# Shaping a minibinder to a tetratricopeptide repeat protein

This site poses two chemical problems at once. Much of its surface consists of small aliphatic side chains, which a binder must cover closely while accommodating the charged residues at their margins. It also presents a strand edge, whose backbone needs hydrogen-bond partners in the proper register. The target is a tetratricopeptide repeat protein from Verrucomicrobiota, possibly a single domain of it.

Target sequence: MDILVGASVAELVRDEVYLRSVARVQVKGKTKPVDVFTFTAARGEETDPEFLKWLETYEEALEKFRVRHFTDAKILFSRFLEFYPDDLLAKMYLHRALQYEQAPPDEAWEAIEVFKKK

Starting binder, 75 residues: QPSALEIVAESLASSGDDEEFRRHVREAARRRGVVIVTEADVREARREGRRRGLSPAEIARRLLDLAEILLRRAR

Predicted structure:
Amino acid sequence: MDILVGASVAELVRDEVYLRSVARVQVKGKTKPVDVFTFTAARGEETDPEFLKWLETYEEALEKFRVRHFTDAKILFSRFLEFYPDDLLAKMYLHRALQYEQAPPDEAWEAIEVFKKK
Amino acid sequence: QPSALEIVAESLASSGDDEEFRRHVREAARRRGVVIVTEADVREARREGRRRGLSPAEIARRLLDLAEILLRRAR
Repeated sequence: MDILVGASVAELVRDEVYLRSVARVQVKGKTKPVDVFTFTAARGEETDPEFLKWLETYEEALEKFRVRHFTDAKILFSRFLEFYPDDLLAKMYLHRALQYEQAPPDEAWEAIEVFKKK
Repeated sequence: QPSALEIVAESLASSGDDEEFRRHVREAARRRGVVIVTEADVREARREGRRRGLSPAEIARRLLDLAEILLRRAR
């Protein structure tokens, strides 16, 4: 069962937990997108440095994706998935990075999830 | 059916604090494998941890467990 939070909760707990970026979402009827995060691990003396390395790799991959560096995003998400092969979020972003590398989105595109009523 | 991410995002963008609305959104998210954690949930977990004498590290672990804690309270 995953925890999802917004930016305000993320800031409230930033000194207590390691956060993971999930998505930026445009909500119908709102002008500003919301950032969504999840909790990954508690900050503390026993935090595994290997875990922190892979969390950083994931966050870097997402940053590359957001700035349209799809080849770099692909490489980094693939590396992350070698160690966490069942991670659905990284799989989704890898799939998109592969698609956008071949067929880049238009210049107006932002890495923002938009849900349409249909 | 809206996705878990869509439901969460709509909840986060809403200023509604209606208990019925919150209950419905939490139930819809739970059916999709997600628990929405609010600032109030965090503050309550911290207060409970302090009342129990938990260390800062133990309180941080309790925050990671909030999904299970909140699901047990909903039953």

Every structure and effect on binding described here comes from computation, with no experiment behind it.

The binder's first helix lies across the target's strands, near Val25 and Phe115. A binder loop containing Val35 and Val37 pairs with the backbone of target Asp2 and Leu4, while the third and fourth helices meet the target helix bearing Leu12, Val13 and Glu16. Substitutions always refer to the binder, and each variant is built on the running best and compared with it.

## 1. V8M

As a result of V8M, predicted affinity rises. Binder Val8, in the first helix, touches only target Leu4, whereas methionine also reaches Val5 and Val36. Its longer, flexible side chain probably fills hydrophobic space that valine leaves open. Its neighbours adjust: binder Ala9 gains target Phe115, Leu5 loses Val36, and binder Leu12 trades Val5 and Gly6 for Val27 and Val34. This variant becomes the running best.

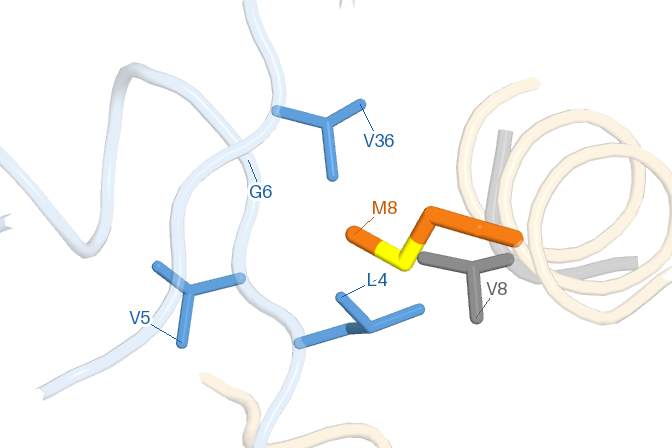
V8M beside target Leu4, Val5, Gly6 and Val36, with the old side chain gray, the new one orange and target residues blue. These views use one predicted model apiece and draw its polar contacts as dashes; the description keeps to bonds found in a majority of the models.

## 2. E10K, V35L, A60K, A67L

With E10K, V35L, A60K and A67L, the binder is predicted to hold the target far less firmly. Position 10 still grazes target Lys117, now with a like charge. Binder Leu35 preserves the backbone pairing, and Lys60 rests against target Glu16 without forming a salt bridge. In the fourth helix, Leu67 meets target Phe39 instead of Met1 and Ile3, which alanine touched. Charge repulsion or extra bulk could contribute, but neither is tested alone.

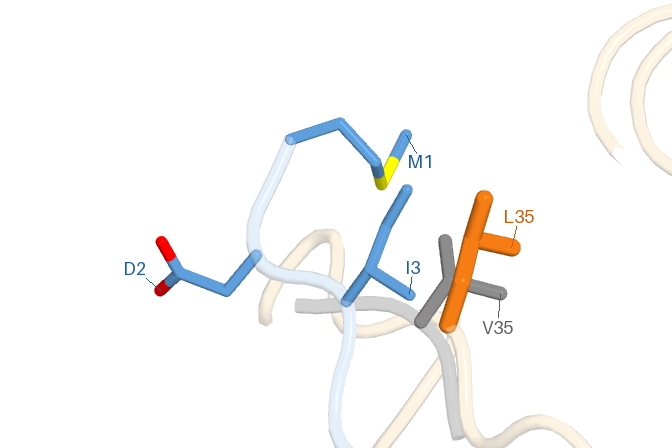
V35L alongside target Met1, Asp2 and Ile3.

## 3. L5F, L12I, A13S, V37G

Next come L5F, L12I, A13S and V37G, and the computed outcome is a steep decline. The variant cannot be placed reliably on the target, so only the old contacts offer clues. Binder Leu5 sat against target Ala23 and Phe115, Leu12 against Val27 and Val34, and Ala13 was peripheral. Binder Val37 covered target Ile3 and Val5 while hydrogen-bonding to Leu4. Glycine removes that side chain and loosens the backbone, one plausible cause among several.

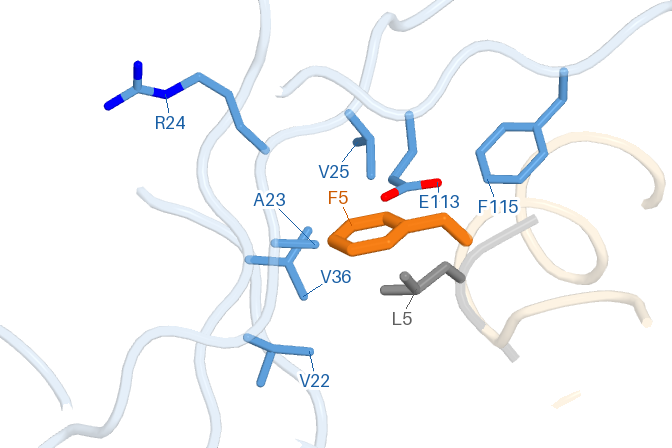
L5F laid onto the earlier design's pose, among target residues including Ala23, Val25, Val36 and Phe115.

## 4. P2R

P2R brings a predicted loss of affinity. Neither proline nor arginine at this spot near the binder's N-terminus touches the target consistently, although binder Leu12 loses target Val27. Proline may help set the start of the first helix, but the contacts give no direct explanation.

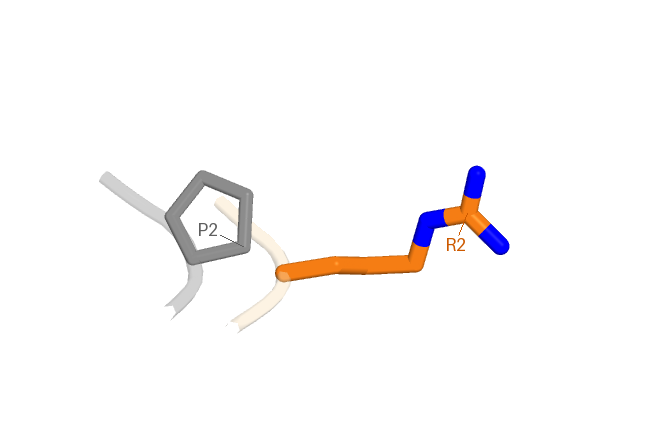
P2R, with no target residue near enough to be drawn.

## 5. E6V, R30P, I59E, R61H

The combination of E6V, R30P, I59E and R61H probably makes a much worse binder. Position 6 gives up target Phe115, and Pro30 puts a poor helix former into the binder's second helix. In the fourth helix, Glu59 brings negative charge close to target Glu16, while His61 touches Ala42 but loses arginine's salt bridge to Glu45. Each is a credible liability, and their effects cannot be separated.

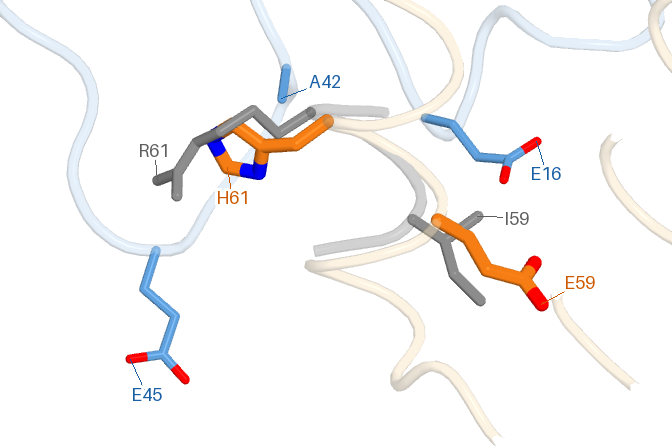
R61H and I59E near target Glu16, Ala42 and Glu45.

## 6. R46F

As a result of R46F, the model loses affinity. Binder Arg46, in the third helix, lies against target Leu12, hydrogen-bonds to its backbone and forms a salt bridge with Glu16. Phenylalanine can supply neither polar interaction and only brushes that leucine, which binder Glu39 and Arg43 also release. New contacts elsewhere, such as binder Val42 with target Val9, apparently do not compensate.

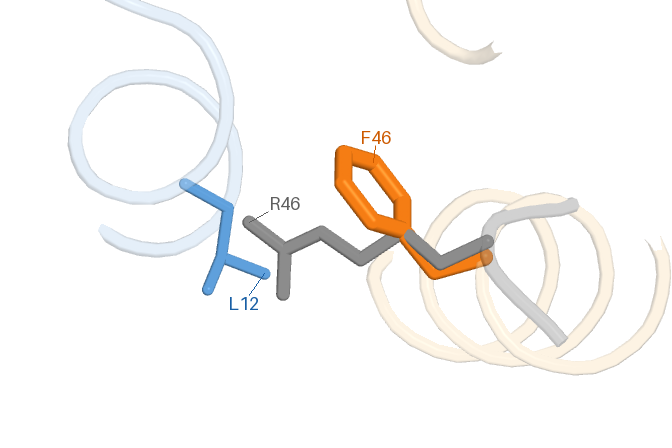
R46F beside target Leu12, with the old binder laid onto the new pose.

## 7. E10F

With E10F, the modelled grip on the target weakens. Binder Glu10 only skims target Lys117, whereas phenylalanine lies against Val27, Lys116 and Lys117. Target Val27 also gains binder Ala13 and loses binder Leu12. The added packing does not account for the decline; losing an acid near the lysines might.

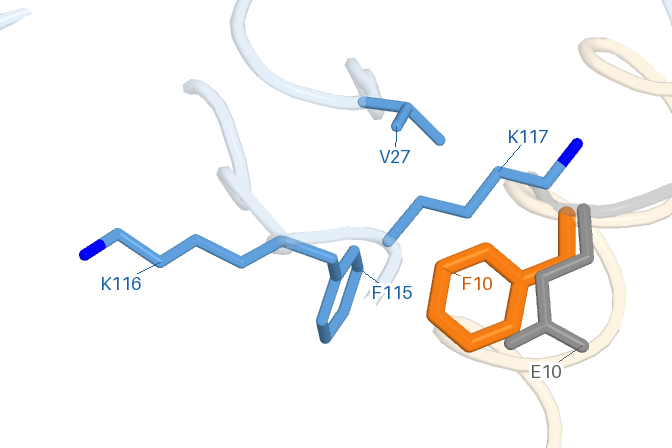
E10F near target Val27, Phe115, Lys116 and Lys117.

## 8. A57G

The substitution here is A57G, and the expected outcome for binding is a decline. Binder Ala57 makes only glancing contact with target Gly44, and glycine makes no lasting contact. So small a loss explains little, but glycine's flexibility may destabilize the fourth helix. The running best still carries V8M alone.

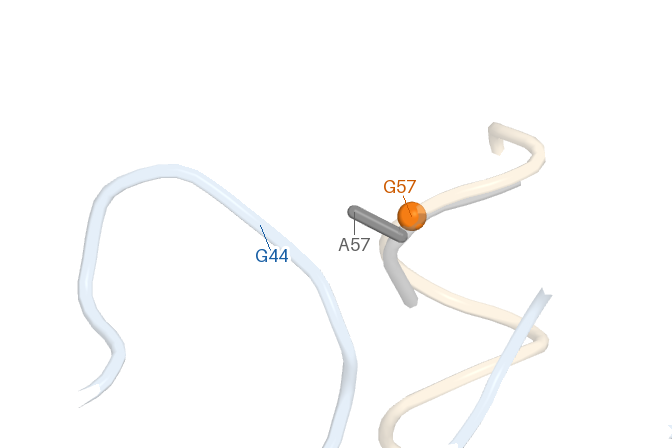
A57G next to target Gly44.

## 9. E10F, G16K, V35T, A67P

Together, E10F, G16K, V35T and A67P bring a predicted gain in affinity. Neither Phe10 nor the loop residue Lys16 touches the target consistently in this model. Binder Thr35 lets go of target Met1 but retains the backbone hydrogen bonds to Asp2 and Leu4; like valine, it is beta-branched and suits an extended chain. Pro67 keeps target Ile3 and also releases Met1, while binder Leu63 gains target Val17.

These contacts do not clearly explain the gain. E10F was unfavorable alone, so either its companions outweigh it or its effect depends on them. All four substitutions join the running best.

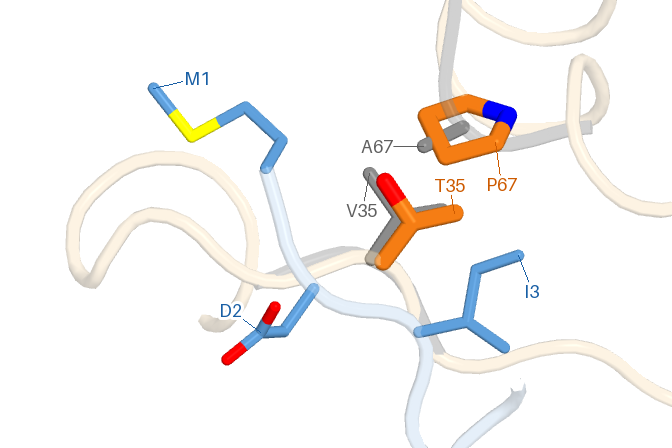
V35T and A67P alongside target Met1, Asp2 and Ile3.

## 10. R46F

R46F, applied to the updated running best, probably gives a much worse binder. The ring only grazes target Val13 and Glu16, replacing arginine's salt bridge and its hydrogen bond and packing with target Leu12. Binder Val37 also loses target Val5. A decline in both backgrounds suggests that this position depends on arginine's reach and polar tip.

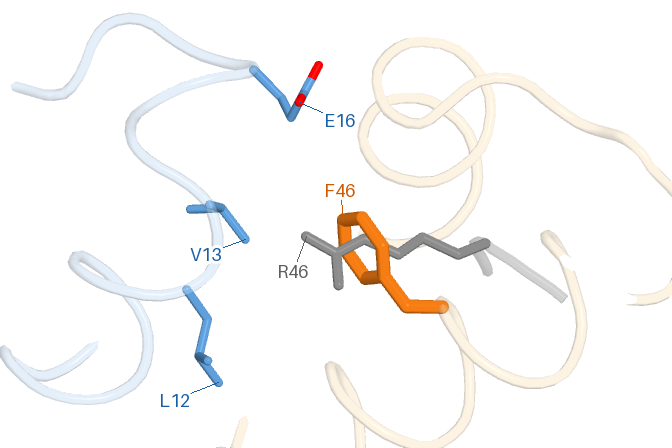
R46F near target Leu12, Val13 and Glu16.

## 11. I36P, T38R, R43K, L64T

As a result of I36P, T38R, R43K and L64T, predicted affinity falls sharply. No trustworthy bound arrangement emerges. Beforehand, binder Ile36 and Thr38 touched the target only lightly, Arg43 lay on target Leu12, and Leu64 nestled among Val17, Phe39, Ala41 and Ala42. Threonine is short and polar for that hydrophobic patch, and proline could distort the pairing loop, but the cause remains unresolved.

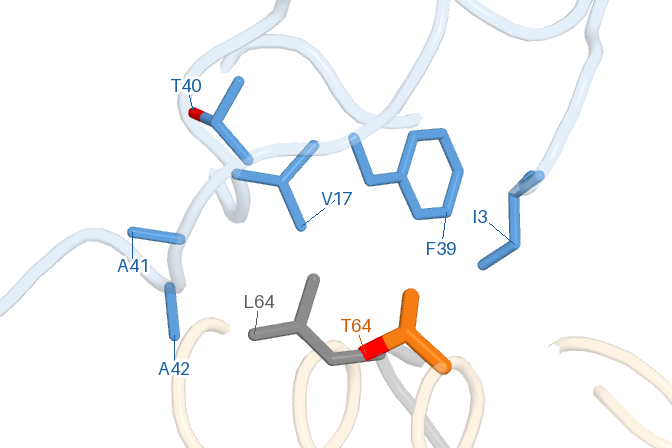
L64T laid onto the earlier design's pose, among target residues including Val17, Phe39, Ala41 and Ala42.

## 12. P2W, A4L, V34M, V37I

With P2W, A4L, V34M and V37I, the binder is expected to hold on much less firmly. Binder Met34 keeps target Leu4, and Ile37 preserves valine's packing and backbone pairing. Trp2 finds no partner, Leu4 of the binder loses alanine's faint contact, and binder Leu5 leaves target Ala23. These small shifts hardly explain so large a drop, though replacing Pro2 again accompanies a decline.

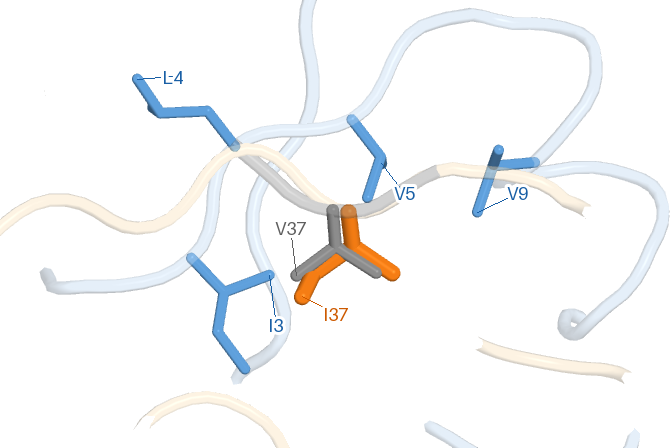
V37I beside target Ile3, Leu4, Val5 and Val9.

## 13. S11F

A single change, S11F, is made in the first helix, and computed binding improves. Neither serine nor phenylalanine has a persistent contact with the target, so the interface offers no explanation. The ring might stabilize the binder's own structure, but that is conjecture. S11F is carried into the running best.

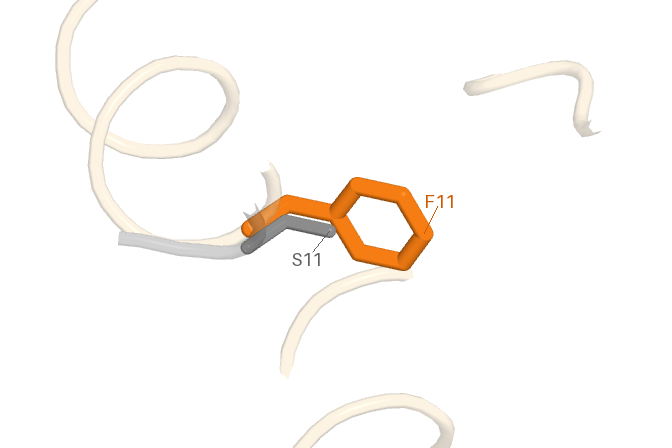
S11F, with no target residue within drawing distance.

## 14. A13S, A60F, L63Y, L64F

For A13S, A60F, L63Y and L64F, the prediction is a loss of affinity. Binder Ser13 keeps target Val27 and adds Lys30, while Phe60 spreads from Glu16 onto Val13, Val17 and Phe39. However, Tyr63 abandons leucine's contacts with target Val13, Glu16 and Val17. Phe64 keeps Phe39 and reaches Ile3 but leaves Val17, Ala41 and Ala42, and binder Arg61 loses its salt bridge. The rings may be too bulky together for the fourth helix to seat as before.

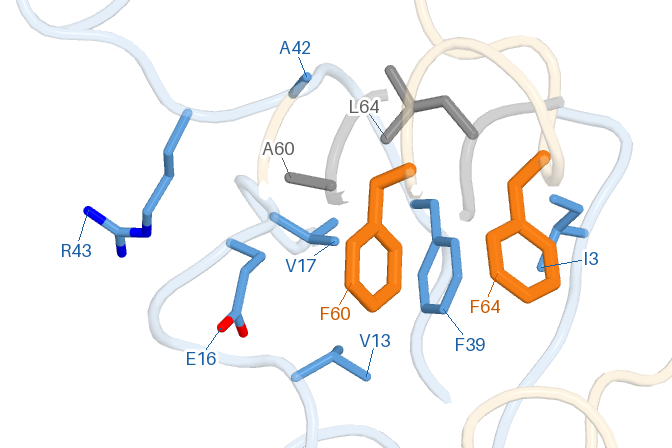
L64F and A60F among target residues including Ile3, Val13, Glu16, Val17 and Phe39.

## 15. L64M

L64M is probably a neutral change for binding. Methionine retains leucine's contacts with target Val17, Phe39, Ala41 and Ala42 and adds Thr40, while binder Arg61 loses its salt bridge to Glu45. The patch appears to accept either aliphatic shape, and the running best keeps leucine.

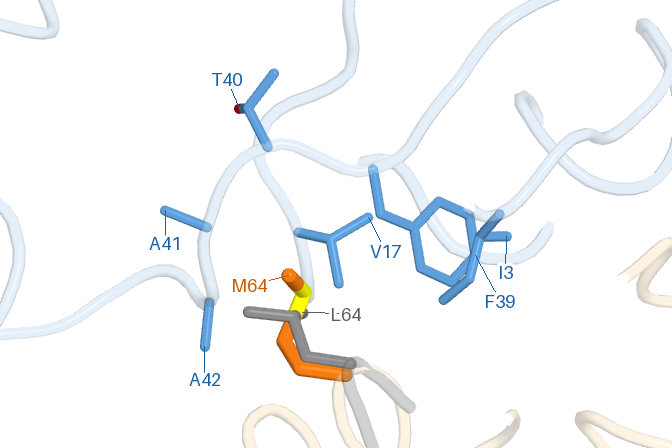
L64M among target residues including Val17, Phe39, Thr40, Ala41 and Ala42.

## 16. V37L

As a result of V37L, predicted affinity is essentially unchanged. Leucine preserves the packing on target Ile3 and Val5 and the backbone bond to Leu4, and extends to Phe39. There seems to be room for a larger side chain here but little reward for it, so valine stays.

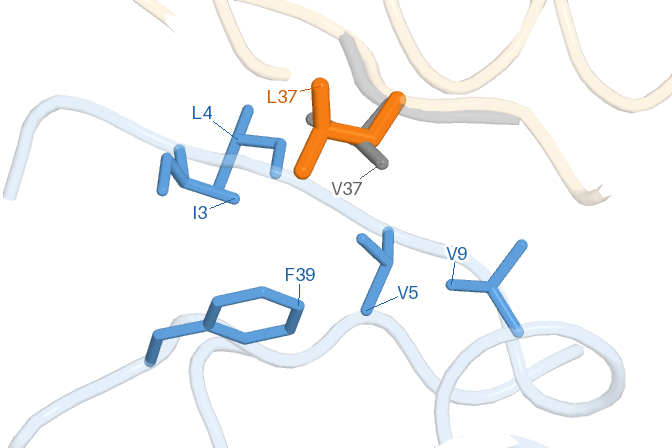
V37L beside target Ile3, Leu4, Val5, Val9 and Phe39.

## 17. L5Q, M8R, A9Y, L12R

With L5Q, M8R, A9Y and L12R, the predicted hold on the target is far weaker. The binder shifts position. Its Gln5, Tyr9 and Arg12 make no lasting contacts, and Arg8 only skirts target Val25 and Phe115. The original residues covered a largely nonpolar surface including target Leu4, Val25, Val34, Val36 and Phe115. Polar, charged and bulky replacements probably cannot be buried there together.

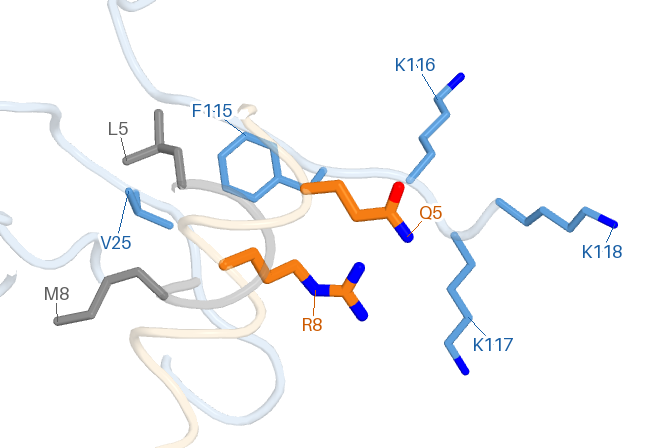
M8R and L5Q near target Val25, Phe115 and Lys116 to Lys118, with the old binder laid onto the new pose.

## The resulting design

The overall best is variant 13, which carries V8M, E10F, S11F, G16K, V35T and A67P. It is predicted to bind far better than the starting design, and its interface is modelled with confidence. In this final model, binder Phe10 does lie against target Val27, Lys116 and Lys117.

Final sequence: QPSALEIMAFFLASSKDDEEFRRHVREAARRRGVTIVTEADVREARREGRRRGLSPAEIARRLLDLPEILLRRAR

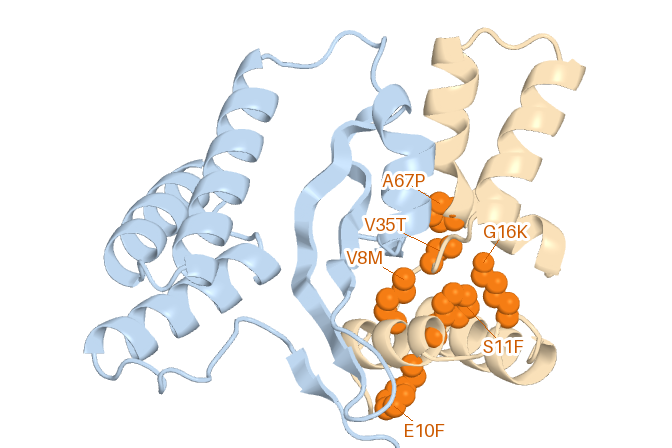
The final complex, with the target pale blue, the binder pale orange and side chains that differ from the start shown as orange spheres.

## What this target wants from a binder

The predictions favor a nonpolar face on the binder's first helix, built from Leu5, Met8, Ala9 and Leu12, with methionine preferred to valine at position 8. In the loop, they favor backbone pairing from positions 35 and 37 to target Asp2 and Leu4, with valine or leucine at 37 covering Ile3 and Val5. Binder Arg46 provides the best-supported polar anchor, engaging target Glu16 and the backbone of Leu12. The fourth helix is well served by leucine at 63 and leucine or methionine at 64, against the patch around target Val17 and Phe39.

Away from the interface, the predictions also favor Pro2, Phe11 and Ala57, for reasons the contacts leave open. They argue against phenylalanine at 46 and, less conclusively because the substitutions came in groups, against polar or charged residues on the first helix's buried face, clustered aromatics on the fourth helix, an acid beside target Glu16, and glycine or proline in the pairing loop.